Biochemist: This site mixes greasy helix and strand surfaces with charged side chains and a polar loop. How does one binder cover the hydrocarbon without stranding polar groups? We have a nanobody against the ferrous iron transporter FeoA-like domain-containing protein from the Terrabacteria group.

The target sequence is MPLTIAPIETDLTILKLTLTDEKLLKHLESLGFVSGASIKILARNKSGHIIQIQEGRLALDFDVSNHILVKW

The starting nanobody is QVQLVESGGGLVQAGGSLRLSCAVSGRSVSTYSTGWFRQAPGKEREFVATILPGGGETLYADSVKGRFTISRDTAKNMVFLQMNSLKIEDTALYYCAVAKSPHLIEFDSTDEYAYWGQGTQVTVSS

Structure prediction before any mutation:
């Protein structure tokens, strides 16, 4: 399921990233966006998602969020 | 070409207020995040605030939350930083910066921003 339809304030598990932009994909992977990683949506708004991953917070727009597949 | 021009800095007493402006040309502040960073002497440039494209969600460093407000005027392509309840620790050279990409991810990292202004000095005295 894409991150864009996942529930907020819920522990989510990353299944895979379907991004085609190699630089963006490697950037996200370096930040811990890998299969099996746990993330949480702190906020969803018109600009996209604020994500908690590990000990950090990140901003993801809707285009990027649609390419992050998660389960819960 | 992308240019950013900051203005509004100056000398102010602790507890006072200042409003910084950033005029942006060559990039739309509605499409790219524009943010504020600051650098005190002998320190690294640190994140202050940014405003995301599209819906305009605002993000702040913990040290300025509740005191500073970032805003934009998309018609004039300007970004502003209202600074209230200023502290001596807020003394720094303040820079505005525009994101490299519409996909701003590490919103508080200087590496995410490609274009920078020359800075405007804010000095807070006791």
């Amino acid at each position: 399921m894409p991150l864009t339809i996942a529930p907020i304030e819920t522990d989510l598990t990353i299944l895979k990233l379907t991004l085609t932009d190699e630089k963006l994909l490697k950037h996200l992977e370096s930040l811990g966006f890998v299969s099996g990683a746990s993330i949480k949506i702190l906020a969803r708004n018109k600009s996209g998602h604020i994500i908690q991953i590990q000990e950090g917070r990140l901003a993801l727009d809707f285009d990027v969020s649609n390419h992050i597949l998660v389960k819960w | 070409q992308v240019q950013l021009v900051e203005s509004g800095g100056g000398l102010v007493q602790a507890g006072g207020s200042l409003r910084l402006s950033c005029a942006v040309s060559g990039r739309s502040v509605s499409t790219y995040s524009t943010g504020w960073f600051r650098q005190a002497p002998g320190k690294e440039r640190e994140f202050v605030a940014t405003i995301l494209p599209g819906g305009g969600e605002t993000l702040y460093a913990d040290s300025v939350k509740g005191r500073f407000t970032i805003s934009r005027d998309t018609a004039k392509n300007m970004v502003f930083l209202q600074m209230n309840s200023l502290k001596i620790e807020d003394t720094a050279l303040y820079y505005c910066a525009v994101a490299k990409s519409p996909h701003l991810i590490e919103f508080d990292s200087t590496d995410e921003y490609a274009y920078w202004g020359q800075g405007t000095q804010v000095t807070v005295s006791s």

Structural biologist: All the complexes here are models, so both structures and binding outcomes are predicted rather than measured. Numbering runs sequentially along each chain, with no antibody scheme. The binder's CDR2 starts beside the target's Asn45, Ser47 and Ile50, while CDR3 spans two helices and the strand from Arg57 to Leu60.

Biochemist: What does L59A do in the binder's CDR2?

Structural biologist: It is predicted to diminish binding. The binder's Leu59 rests against the target's Ile50, and the mutant has no reliable pose. Alanine is probably too short to preserve that hydrophobic contact.

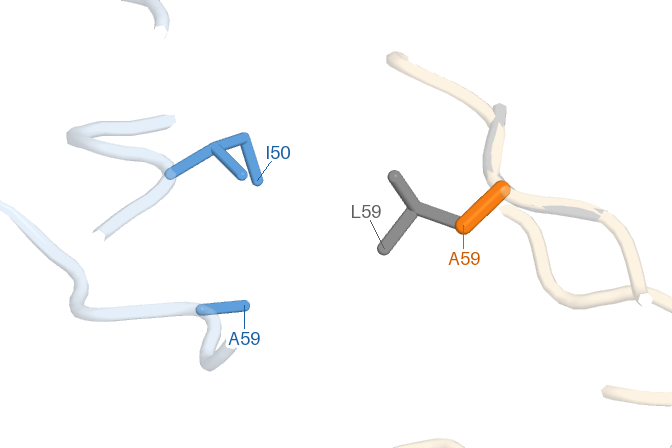
L59A, laid onto the earlier design's pose near the target's Ile50 and Ala59, with the old side chain gray, the new one orange and target residues blue. The close-ups each come from a single predicted structure, whose polar contacts are dashed; some don't hold up in repeat predictions, and the text doesn't count them.

Biochemist: And H103Y, in CDR3?

Structural biologist: The modelled interface deteriorates. His103 lies against the target's Leu24, Asp61 and Val64 and hydrogen-bonds to Asp61. With tyrosine, the placement becomes uncertain. Its longer ring system may be unable to combine that packing with the hydrogen bond.

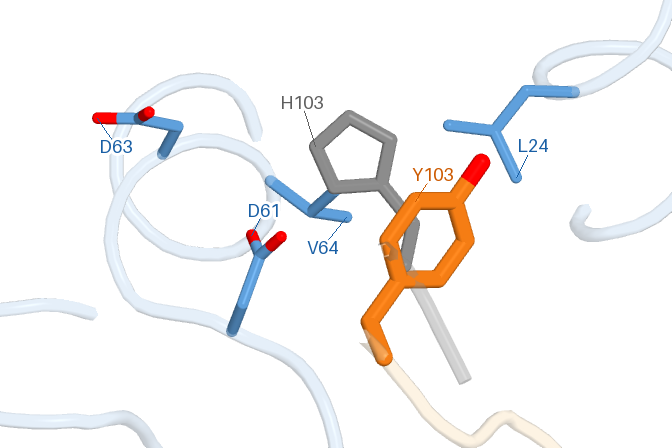
H103Y with the target's Leu24, Asp61, Asp63 and Val64.

Biochemist: What about a charge in CDR2, with L59D?

Structural biologist: This is predicted to diminish binding, and no dependable pose emerges. Aspartate offers the target's Ile50 a carboxylate in place of hydrocarbon. Together with the alanine result, that suggests a need for a sizeable nonpolar side chain.

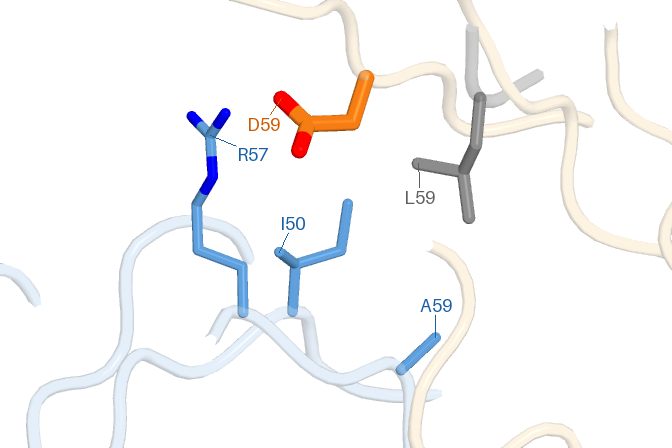
L59D beside the target's Ile50, Arg57 and Ala59.

Biochemist: How does F107W fare in CDR3?

Structural biologist: The modelled interface improves greatly, making this mutant the current lead. Phe107 covers the target's Arg57 and Leu58; tryptophan keeps both and also reaches Ile50 and Ala59. The broader indole plausibly covers the strand surface better.

Nearby, the binder's His103 gains a backbone hydrogen bond with Asp61, and its Leu104 settles against the target's Leu24 and His27. Its Ile105 gives up packing with Leu28, Leu58 and Leu60, so the gain may involve the whole loop.

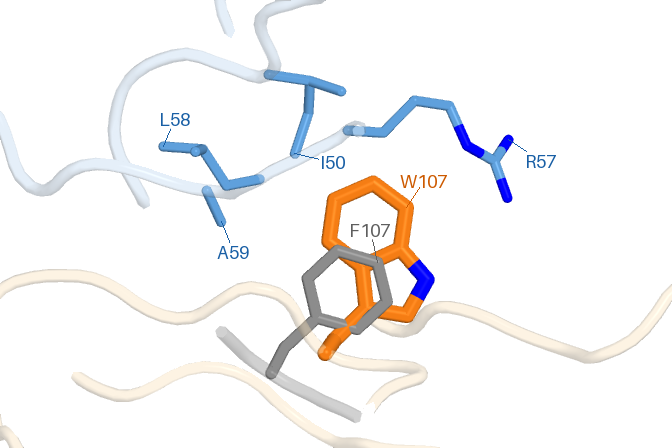
F107W with the target's Ile50, Arg57, Leu58 and Ala59.

Biochemist: With Trp107 carried forward, what does G55L do in CDR2?

Structural biologist: It is predicted to diminish binding sharply. In the current lead, the backbone of Gly55 hydrogen-bonds to the target's Lys46, whereas the mutant cannot be placed reliably. Glycine permits backbone angles that leucine resists, which may matter in this turn.

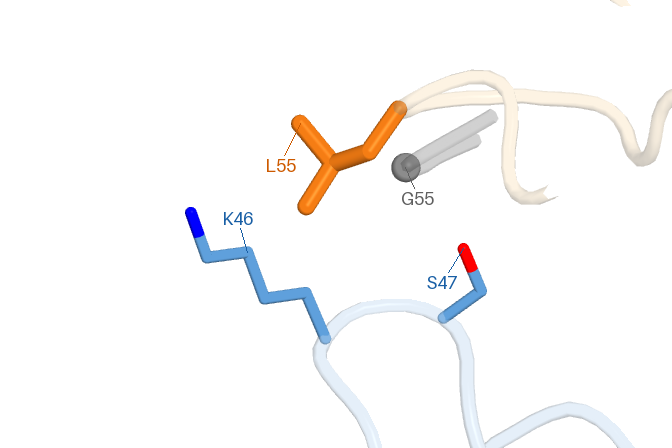
G55L near the target's Lys46 and Ser47.

Biochemist: Suppose E57I, S101T, P102I and H103W come together, across both loops.

Structural biologist: The modelled interface deteriorates severely, leaving no trustworthy pose. In the current lead, Glu57 contacts the target's Asn45 and bonds through its backbone to Ser47. The binder's Ser101 and Pro102 only graze the target, while His103 hydrogen-bonds to Asp61. A bulky ring at 103 is suspect, given the tyrosine result, but no single substitution can be blamed.

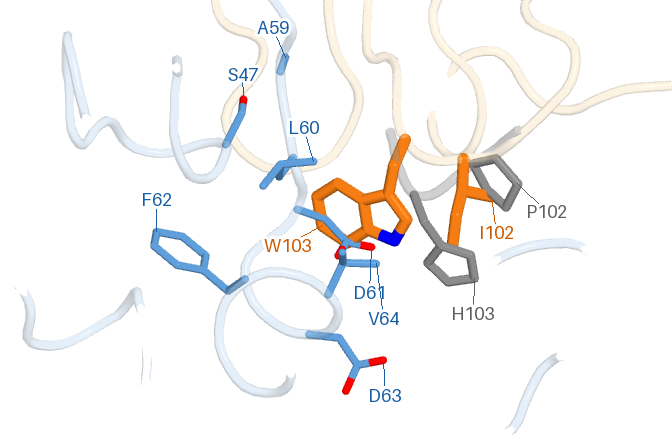
H103W and P102I, laid onto the earlier design's pose, with target residues including Ser47, Asp61 and Val64.

Biochemist: What happens with L52F in CDR2?

Structural biologist: That is predicted to diminish binding greatly. Leu52 fits against the target's Ser47 and Ala59, and phenylalanine yields no convincing complex. The rigid ring may crowd those small residues and disturb the neighboring backbone hydrogen bonds.

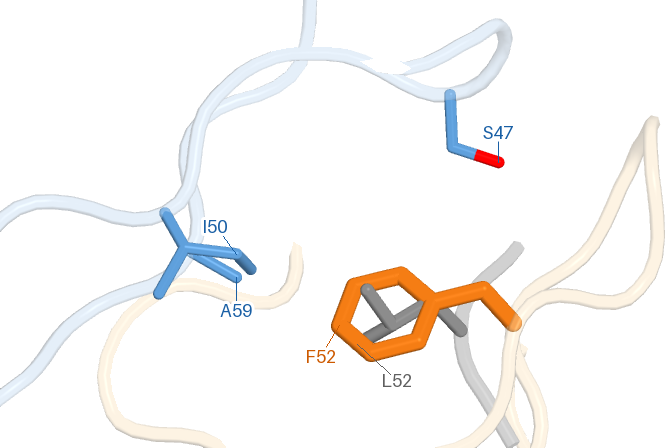
L52F with the target's Ser47, Ile50 and Ala59.

Biochemist: And L104E, in CDR3?

Structural biologist: Here the modelled interface deteriorates drastically, with no well-defined pose. Leu104 nestles among the target's Leu24, His27, Leu28 and Leu60. Glutamate would probably have to shed water to enter this largely nonpolar patch, with little compensation.

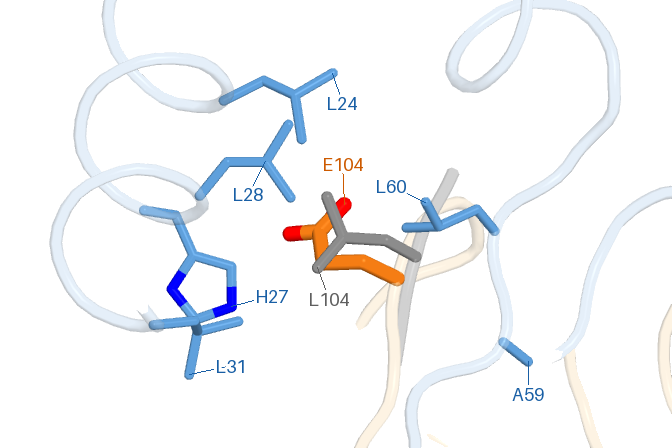
L104E near target residues including Leu24, His27, Leu28 and Leu60.

Biochemist: Take L104I, E106N, W107F and E112D together, all in CDR3.

Structural biologist: The combination is predicted to diminish binding. Ile104 keeps leucine's partners and adds the target's Val64. Asn106 packs against Leu58, which glutamate only brushes, and Asp112 preserves the hydrogen bond to His27. Phe107, however, loses Ile50 and Ala59. That loss is the likeliest cause, since it undoes the earlier single substitution, though it is not isolated here.

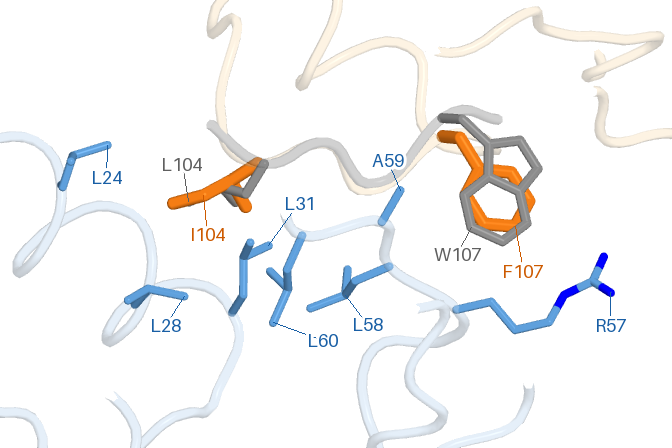
L104I and W107F with target residues including Leu24, Leu28, Arg57 and Leu58.

Biochemist: What about D108W, in the same loop?

Structural biologist: The modelled interface deteriorates greatly. In the current lead, Asp108 forms a salt bridge with the target's Arg57. Tryptophan cannot supply that charge, and the pose becomes unreliable. Lost charge pairing, added bulk or both could be responsible.

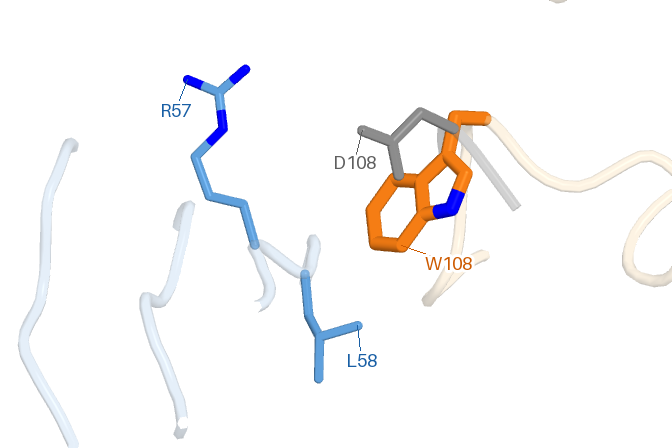
D108W beside the target's Arg57 and Leu58.

Biochemist: How does a mutant with G56D, E57L, S101A and D108E behave?

Structural biologist: It is predicted to diminish binding sharply, and has no credible placement. The binder's Gly56 and Glu57 both make backbone hydrogen bonds to the target's Ser47, so replacing them could distort CDR2. Glu108 keeps the charge that pairs with the target's Arg57 but lengthens the side chain, and Ala101 replaces a marginal contact. Their separate effects are unknown.

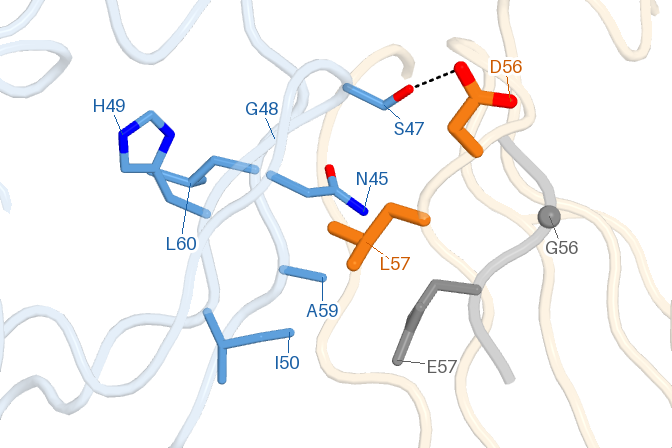
E57L and G56D with target residues including Asn45, Ser47 and Ile50.

Biochemist: And E57D combined with L104I, W107F and E112D?

Structural biologist: Predicted binding is essentially unchanged, so the current lead stays. Asp57 keeps the Asn45 contact, packs against the target's Lys46 and Ser47, and adds hydrogen bonds to both their backbones and to the serine side chain. Ile104 again adds Val64, Phe107 again loses Ile50 and Ala59, and Asp112 still bonds to His27.

The shorter acid may offset the smaller ring. But unlike the similar mutant earlier, this one also retains Glu106, now packed against the target's Leu31 and Leu58, so aspartate cannot take sole credit.

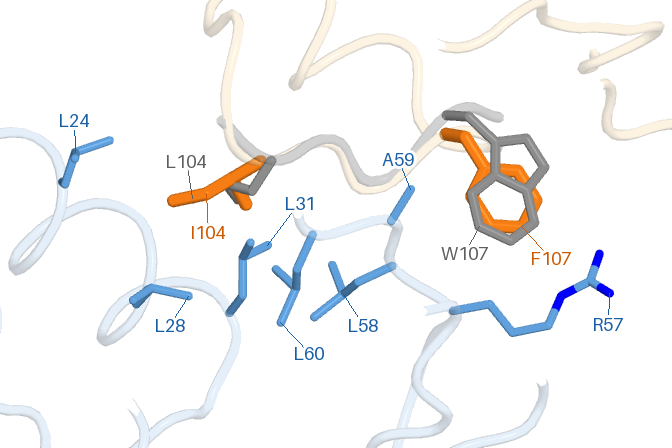
L104I and W107F near target residues including Leu24, Leu31, Arg57 and Leu60.

Biochemist: What comes of S101N, L104F, E106N and E112D in CDR3?

Structural biologist: This mutant is predicted to boost binding and becomes the current lead, with all four carried forward. Phe104 retains the target's Leu24, His27, Leu28 and Leu60 and extends to Leu31. Asn101 and Asn106 make only glancing contacts, and Asp112 loses the hydrogen bond to His27. Fuller coverage of the leucine patch is a reasonable explanation, although L104F never appears alone.

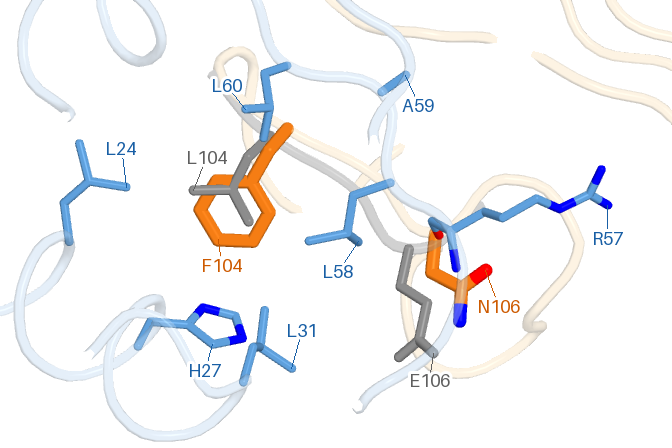
L104F and E106N with target residues including Leu24, His27, Leu31 and Leu58.

Biochemist: What does I105V do, next door?

Structural biologist: The modelled interface deteriorates. Both side chains leave the backbone hydrogen bond with the target's Ala59 intact. The binder's Lys100, Asn101 and Phe104 gain packing with His27, Leu24 and Val64 respectively, but its Glu57 loses the backbone bond to Ser47. Isoleucine's extra carbon may help position the two loops.

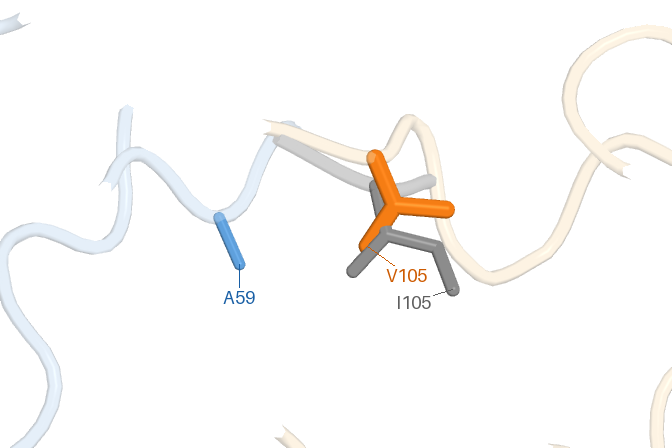
I105V beside the target's Ala59.

Biochemist: And T58A, in CDR2?

Structural biologist: It is predicted to boost binding, giving a new current lead. Neither threonine nor alanine touches the target consistently, so the contacts do not explain the gain. An indirect effect on loop shape is possible.

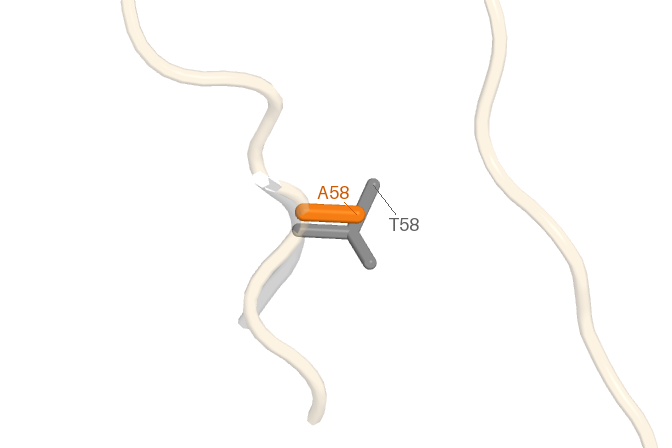
T58A, with no target residue close enough to be drawn.

Biochemist: With Ala58 in place, how does N101T fare in CDR3?

Structural biologist: The modelled interface deteriorates greatly. Asn101 merely skims the target's Leu24 and His27, whereas threonine packs against both and hydrogen-bonds to His27. The binder's Lys100, Pro102 and Asp112 also gain contacts with that helix, while His103 loses Leu24. Perhaps the branched side chain shifts the loop unfavorably, but the contacts alone do not account for so large a drop.

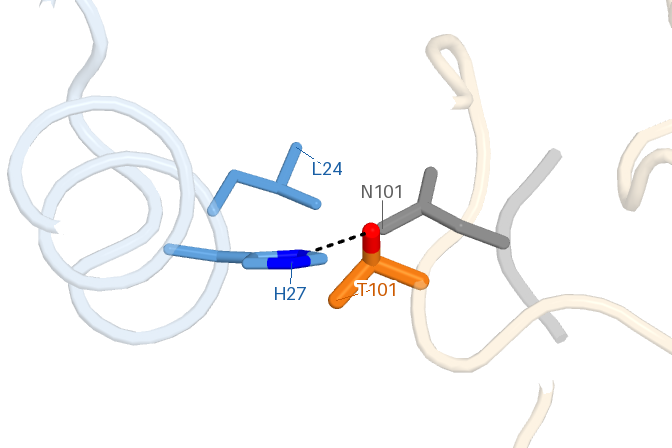
N101T with the target's Leu24 and His27.

Biochemist: What about I105R, also in CDR3?

Structural biologist: That is predicted to diminish binding severely. Ile105 pairs its backbone with the target's Ala59, and with arginine no reliable pose remains. Given the valine result too, isoleucine's size and hydrophobicity probably help seat this segment against the strand.

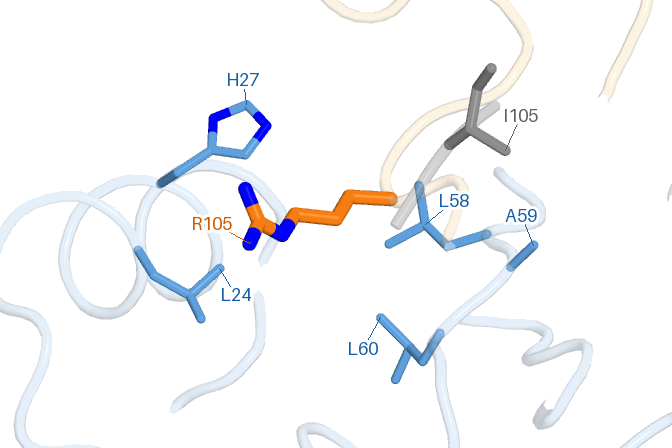
I105R near the target's Leu24, His27, Leu58, Ala59 and Leu60.

Biochemist: Which design comes out best overall?

Structural biologist: The one carrying T58A, S101N, L104F, E106N, F107W and E112D. Its interface is modelled with confidence, and it is predicted to bind far better than the starting nanobody.

Its sequence is QVQLVESGGGLVQAGGSLRLSCAVSGRSVSTYSTGWFRQAPGKEREFVATILPGGGEALYADSVKGRFTISRDTAKNMVFLQMNSLKIEDTALYYCAVAKNPHFINWDSTDDYAYWGQGTQVTVSS

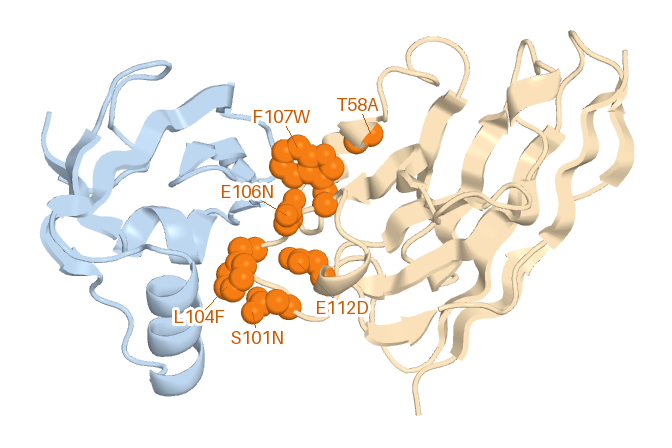
The whole final complex, with the target pale blue, the binder pale orange and side chains that differ from the start as orange spheres.

Biochemist: So what does this target want from a binder?

Structural biologist: The predictions favor tryptophan at binder position 107, spanning the target's Ile50 and Arg57 to Ala59, and a hydrophobic residue at 104 in the leucine patch, phenylalanine in the best design. They favor His103 bonded to the target's Asp61, Ile105 paired with its strand, and Asp108 opposite its Arg57. In CDR2, they favor leucines at 52 and 59, alanine at 58, and a glycine-rich turn whose backbone meets the target's Ser47 loop.

They argue against acids at binder positions 59 and 104, larger rings at 52, 103 and 108, leucine at 55, threonine at 101, and trimming or charging 59 or 105. Extra contacts alone do not ensure better predicted binding, especially when existing ones are displaced.